# Edits to a nanobody against a ribonuclease P protein

The nanobody covered a patch of strand, loop and helix, rich in charged side chains, on the ribonuclease P protein component of a Bdellovibrionales bacterium. All structures and outcomes were computed rather than measured, with each design assessed at its predicted interface.

Target: MSKVVTERFPKTARLLRTSDFSFRPFRRYETASFRIFYTTAGSGRLGLSISKRVLKNASARNRVRRLAREAFRKNRELFAGMDLNVVGRDRLREAWKHLSTKEVASELSDFIAKTR

Starting nanobody: QVQLVESGGGLVQSGDSLRLSCTASGRTSDIVLIGWYRQAPGKRRELVADIQSSGTIFYADSVKGRFTISRDNTKDTVYLQMNSLKPEDTAVYYCNALDGIESPDYWGKGTQVTVSS

In silico complex, binder last:
């Protein structure tokens, strides 16, 4: 059974309030499967949001969340000092079954390369 | 800014083939994903196939084995070869491109594909 990661962010698709991170606005990056809102003035927090509008099936949402959490956990040092709010893109509606560990890792590499 | 222009749509019979083209112009160097969506009347627009700048390709289950996406990076053109067409493939086909930094996605105007039985 995969390790369960408890989320610290609310269920909404955004960080709590911008004022909770008041010294910097968050920035935005899009990969094939995810829209990533981030700040480099963070404390290593991760939010994951997959809307029912994107994926109606709870098991599909859970699979995508698990893949994303694993990728973040295995690469935590690359995200040091960042807060991330990772939102599933509509592309997942058709692509979620074919999303693999390799593909998520590739998308994270693109994010880090373009934003660090 | 990116502009996308589709071509190649038309009216064909079941079993026929068509080849769609999408040409991107403007600031195309930052495109990380380009591909095709389709929308039939009364339905949600759905992803058909796309290709990432890395070369990774996705096909929707409904078209896998029948459709082939390819690109010519020297011309910023992406093709969708559609074989063994079915009436269920009837839709407006849209080219879509993603710039990782800019949002929202870029969309073409669409090209109609009609497959009669």

Numbering runs sequentially along each chain and follows no antibody scheme. Each round edited the best design so far, called the parent sequence.

Round 1. The binder was modified through F58→L/S103→L, and its predicted affinity fell. In CDR2, F58 had rested against the target's helical residues E94, A95 and H98, while S103 in CDR3 had no stable partner. The variant could not be placed reliably. Leucine may have covered the helix less well than a flat ring, but the edits were not separated.

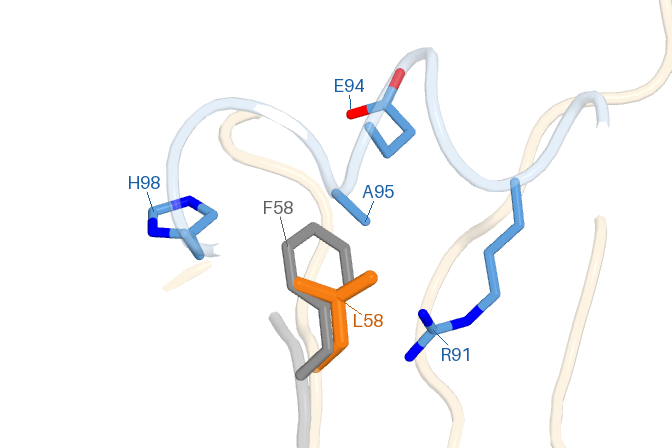
F58→L beside target R91, E94, A95 and H98, with the old side chain gray, the new one orange and target residues blue. The close-ups each come from a single predicted structure, whose polar contacts are dashed; some don't hold up in repeat predictions, and the text doesn't count them.

Round 2. Introduced into the parent sequence, L33→W/G100→Y/I101→S/S103→H severely impaired predicted binding. L33 in CDR1 had touched target A32, and G100 in CDR3 had shared a backbone hydrogen bond with target E30. Large rings may have crowded these sites, although no dependable pose emerged to show it.

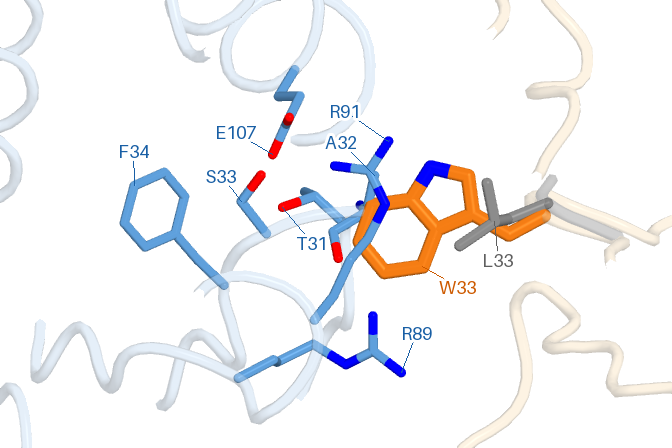
L33→W laid onto the parent's pose, near target T31, A32, R89 and R91.

Round 3. With S53→R on the binder, computed binding was about level with the parent's. The CDR2 serine had lacked a lasting contact. In a shifted pose, the arginine lay against target S22 and binder V32 met target F26. These contacts brought no net gain, and the edit was not kept.

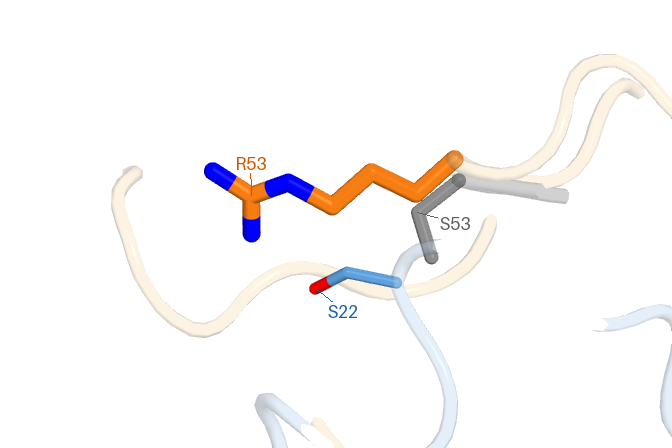
S53→R near target S22, with the old binder laid onto the new pose.

Round 4. After V32→H/G100→M, the complex was predicted to form about as readily. V32 in CDR1 had only grazed the target, whereas H32 hydrogen-bonded to the backbone of target E30. M100 preserved its own backbone bond to E30 and reached target Y29 and K114 as the pose shifted. Glycine therefore appeared dispensable here, but the parent sequence stood.

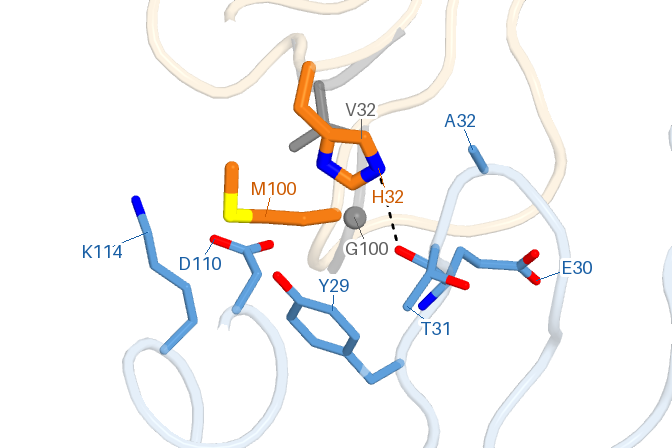
V32→H/G100→M near target Y29, E30, D110 and K114.

Round 5. Under V32→L/L98→A/G100→A/S103→N, modelled binding was impaired. L98 in CDR3 had lain against target E30 and R89, and alanine would offer their long side chains less surface. That remained only one possible cause, since the edits came together and the pose was uncertain.

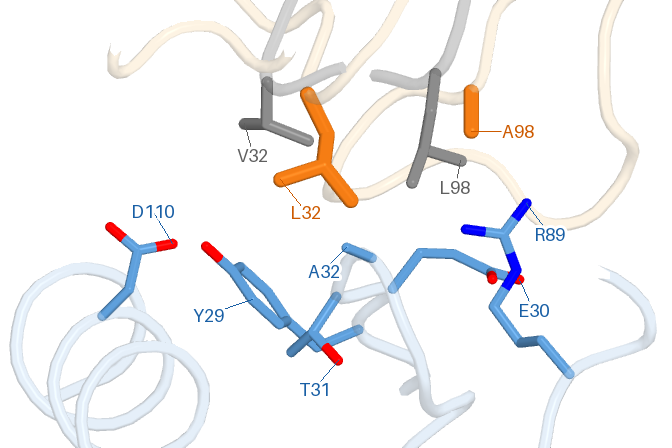
V32→L/L98→A near target E30, T31, A32 and R89.

Round 6. According to the prediction, F58→R made the binder much worse at holding the target. No reliable pose remained. Although target E94 offered a negative charge, a flexible, positive side chain apparently could not replace the ring lying across E94, A95 and H98. This single edit showed that position 58 mattered in its own right.

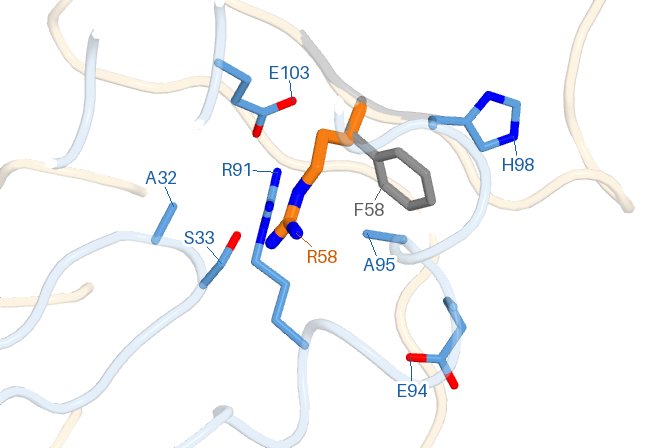
F58→R laid onto the parent's pose, near target R91, E94, A95 and H98.

Round 7. The edits F58→K/L98→D were applied, and predicted affinity fell sharply. Both replaced a nonpolar contact with a charge, and the complex could not be modelled with confidence. Lysine may have shared arginine's drawback at position 58, while aspartate would sit near the like charge of target E30, despite the neighbouring R89.

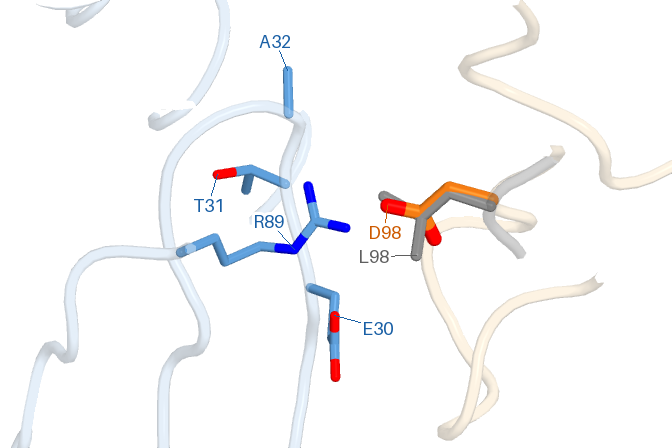
L98→D laid onto the parent's pose, near target E30 and R89.

Round 8. Swapped into the parent sequence, Q52→L/S53→R/I101→V/E102→T greatly boosted predicted binding. The pose shifted, and R53 formed a salt bridge with target D110, close to the positive K114. L52 kept the CDR2 contact with target A32, now with a nonpolar side chain suited to alanine. V101 settled against target Y29, which isoleucine had only brushed, and position 102 still had no stable partner. Because S53→R alone had made no difference, any benefit from it probably depended on the accompanying edits. This variant became the parent sequence.

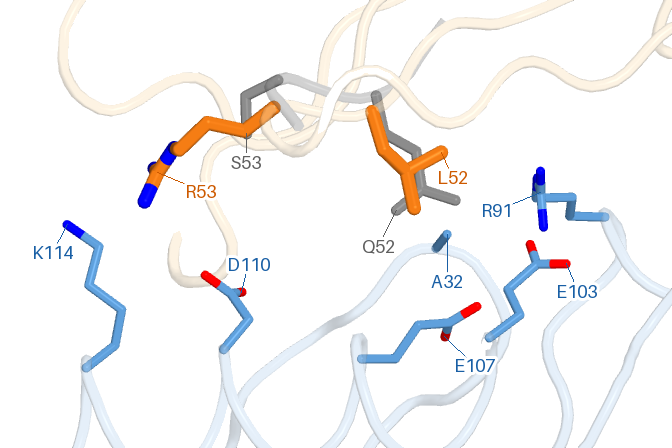
Q52→L/S53→R near target A32, E107, D110 and K114.

Round 9. With V32→E, computed binding was far below the parent's. Valine had sat at the fringe of target Y29 and D110. A carboxylate there might repel D110 or compete with it for binder R53, but the variant gave no trustworthy pose to test either idea.

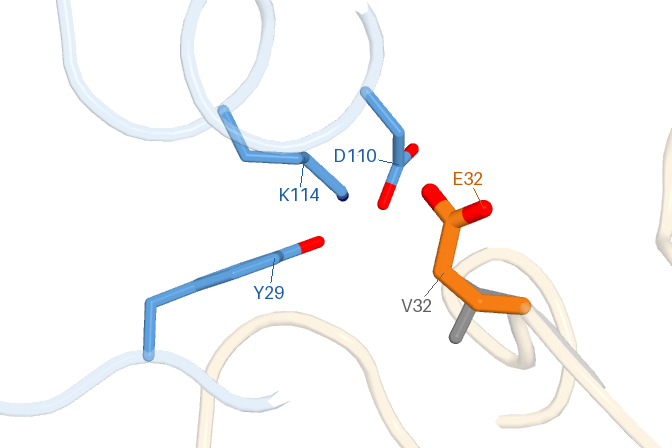
V32→E laid onto the parent's pose, near target Y29, D110 and K114.

Round 10. Once the binder carried T28→I, the complex was predicted to form more readily. Neither side chain at this CDR1 position held a stable contact, but binder V32 now lay against target T31. The effect may have been indirect, through the shape of the loop. The edit was carried forward.

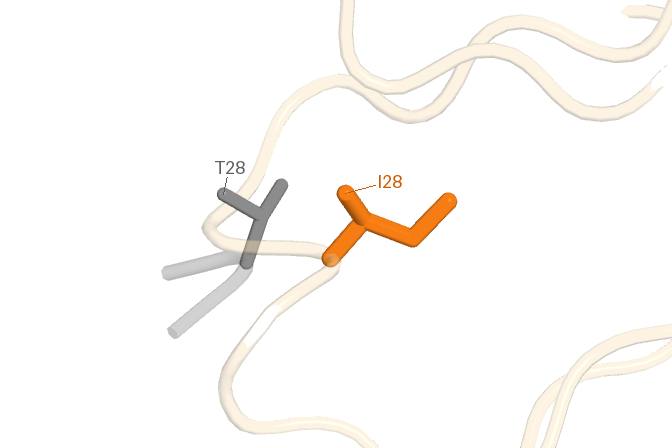
T28→I, with no target residue close enough to be drawn.

Round 11. Modelled binding under V32→R/R53→E was heavily impaired. R32 took over the salt bridge with target D110, again near K114, while E53 made no lasting contact. CDR3 lost both the G100 backbone bond to target E30 and the V101 contact with target Y29. Supplying the positive charge from CDR1 thus seemed a poor substitute for the parent's arrangement.

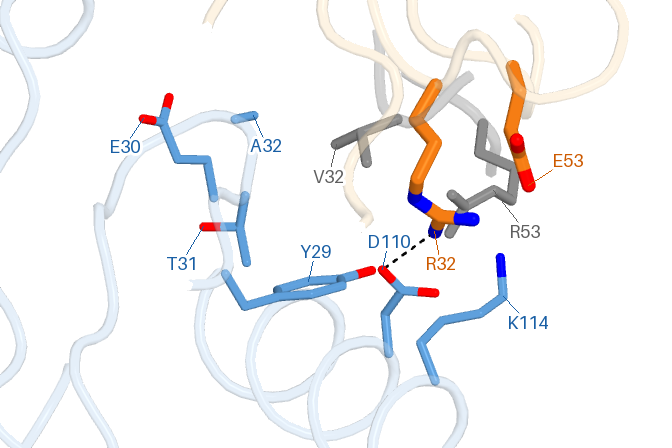
V32→R/R53→E near target Y29, E30, D110 and K114.

Round 12. In the prediction, L33→Y/R53→K left the binder much less able to hold the target. Y33 kept target A32 and reached R91, and binder L52 gained target E107. However, K53 only skimmed D110, and binder V32 lost target T31. Lysine retains the charge but lacks arginine's reach and broad hydrogen-bonding group, which may explain the missing salt bridge. The tyrosine could also have contributed to the decline.

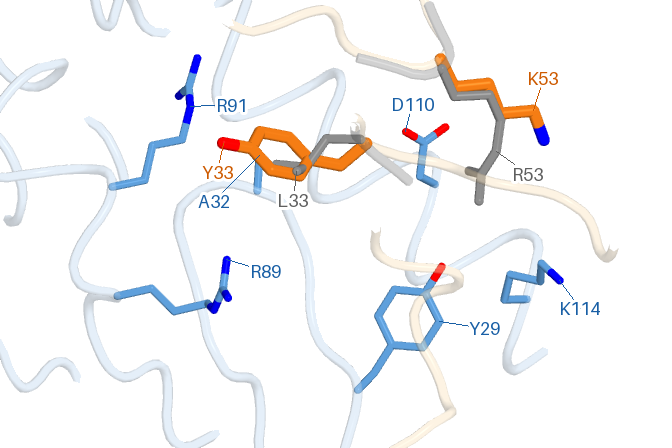
L33→Y/R53→K near target A32, R91, D110 and K114.

Round 13. The binder was altered by I31→L/L98→I, and its predicted affinity rose. Position 31 in CDR1 remained without a stable contact, and I98 met target E30 and R89 as leucine had. Binder R53 additionally came to rest against target K114. These isomer swaps may have refined the fit, though the contacts did not reveal which mattered. Both entered the parent sequence.

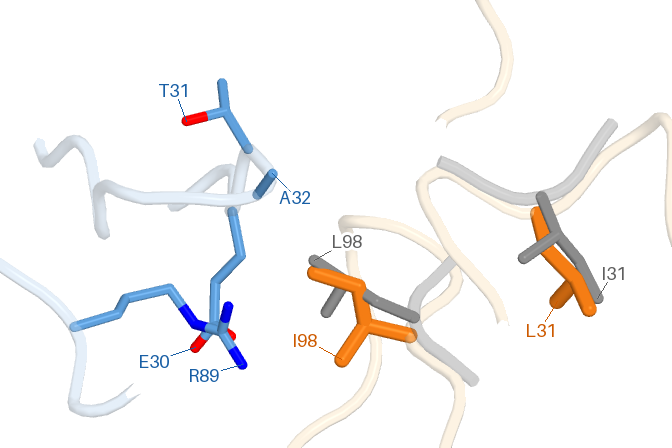
I31→L/L98→I near target E30, T31, A32 and R89.

Round 14. Placed in the parent sequence, S54→Y/F58→V/G100→S/T102→S greatly weakened predicted binding. S54 and T102 had been in marginal contact with target S106 and R28, respectively. The variant had no well-defined pose. Loss of the F58 ring was a plausible cause, in keeping with the earlier edits there, but it was not isolated.

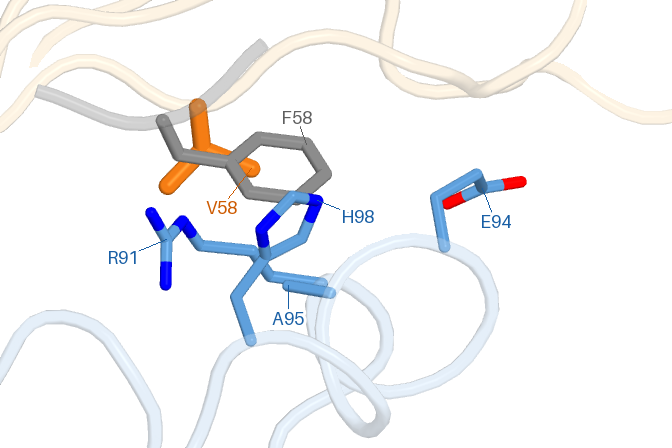
F58→V near target R91, E94, A95 and H98.

Round 15. With R53→S, computed binding dropped far below that of the parent. Arginine had hydrogen-bonded to target Y29, formed the salt bridge with D110 and lain along K114 despite their like charges. The short serine retained none of these contacts. This single reversion showed that the arginine, neutral when added to the starting design, had become central in this sequence.

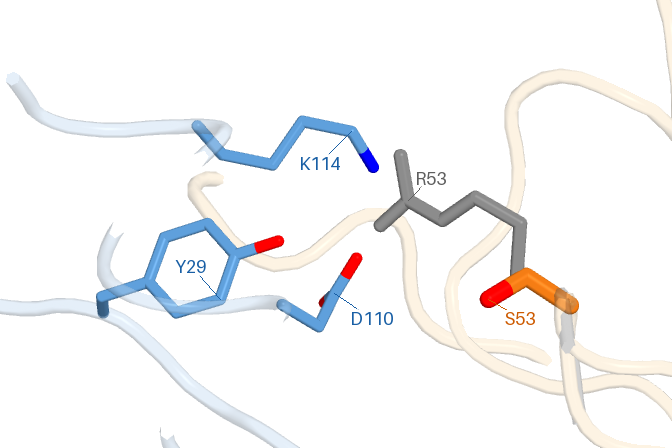
R53→S near target Y29, D110 and K114.

Round 16. Following L52→Y/G100→R/S103→Y/D105→E, the complex was expected to form much less readily. L52 had touched target A32, G100 had bonded to the E30 backbone, S103 had grazed R28 and E30, and D105 in CDR3 had formed a salt bridge with R89. Every edit enlarged a side chain, so crowding was possible, but without a credible pose the cause was unresolved.

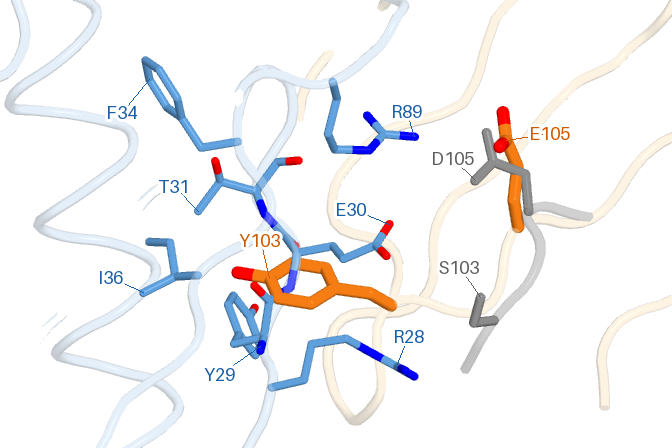
S103→Y/D105→E laid onto the parent's pose, near target R28, E30 and R89.

The best design overall came from round 13 and carried T28→I/I31→L/Q52→L/S53→R/L98→I/I101→V/E102→T. Its interface was modelled with confidence, and its predicted binding far exceeded that of the starting nanobody.

Final nanobody: QVQLVESGGGLVQSGDSLRLSCTASGRISDLVLIGWYRQAPGKRRELVADILRSGTIFYADSVKGRFTISRDNTKDTVYLQMNSLKPEDTAVYYCNAIDGVTSPDYWGKGTQVTVSS

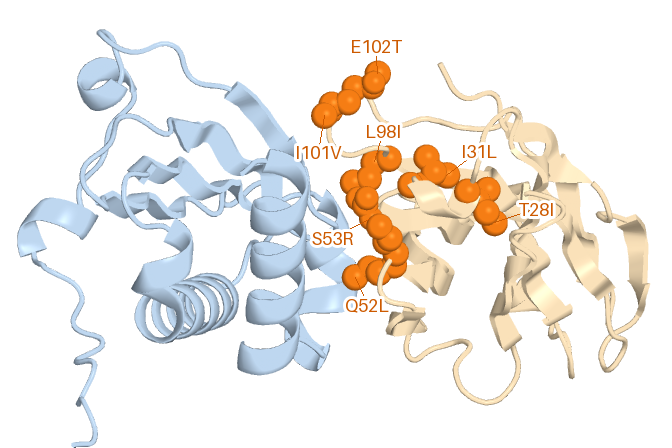
The final complex, with the target pale blue, the binder pale orange and side chains that differ from the start as orange spheres.

The predictions favored two CDR2 anchors most clearly: phenylalanine at binder position 58, across target E94, A95 and H98, and arginine at 53, engaging target Y29, D110 and K114. The arginine paid off only in designs that also carried L52, V101 and T102.

Around these anchors, the favored designs had aliphatic side chains: V32 against target T31, L33 and L52 against A32, I98 against E30 and R89, and V101 against Y29. The backbones of binder G100 and V101 hydrogen-bonded to target E30 and R28. Acidic binder residues met the target's basic ones, D50 with R91, D105 with R89 and framework D61 with H98, although none was tested alone. Isoleucine at binder position 28 appeared to help indirectly.

The predictions disfavored replacing F58, replacing R53 once it engaged D110, and placing a negative charge at binder position 32. Variants with aromatic side chains at 33 or 52, or with alanine or aspartate at 98, also fared poorly, though always in the company of other edits.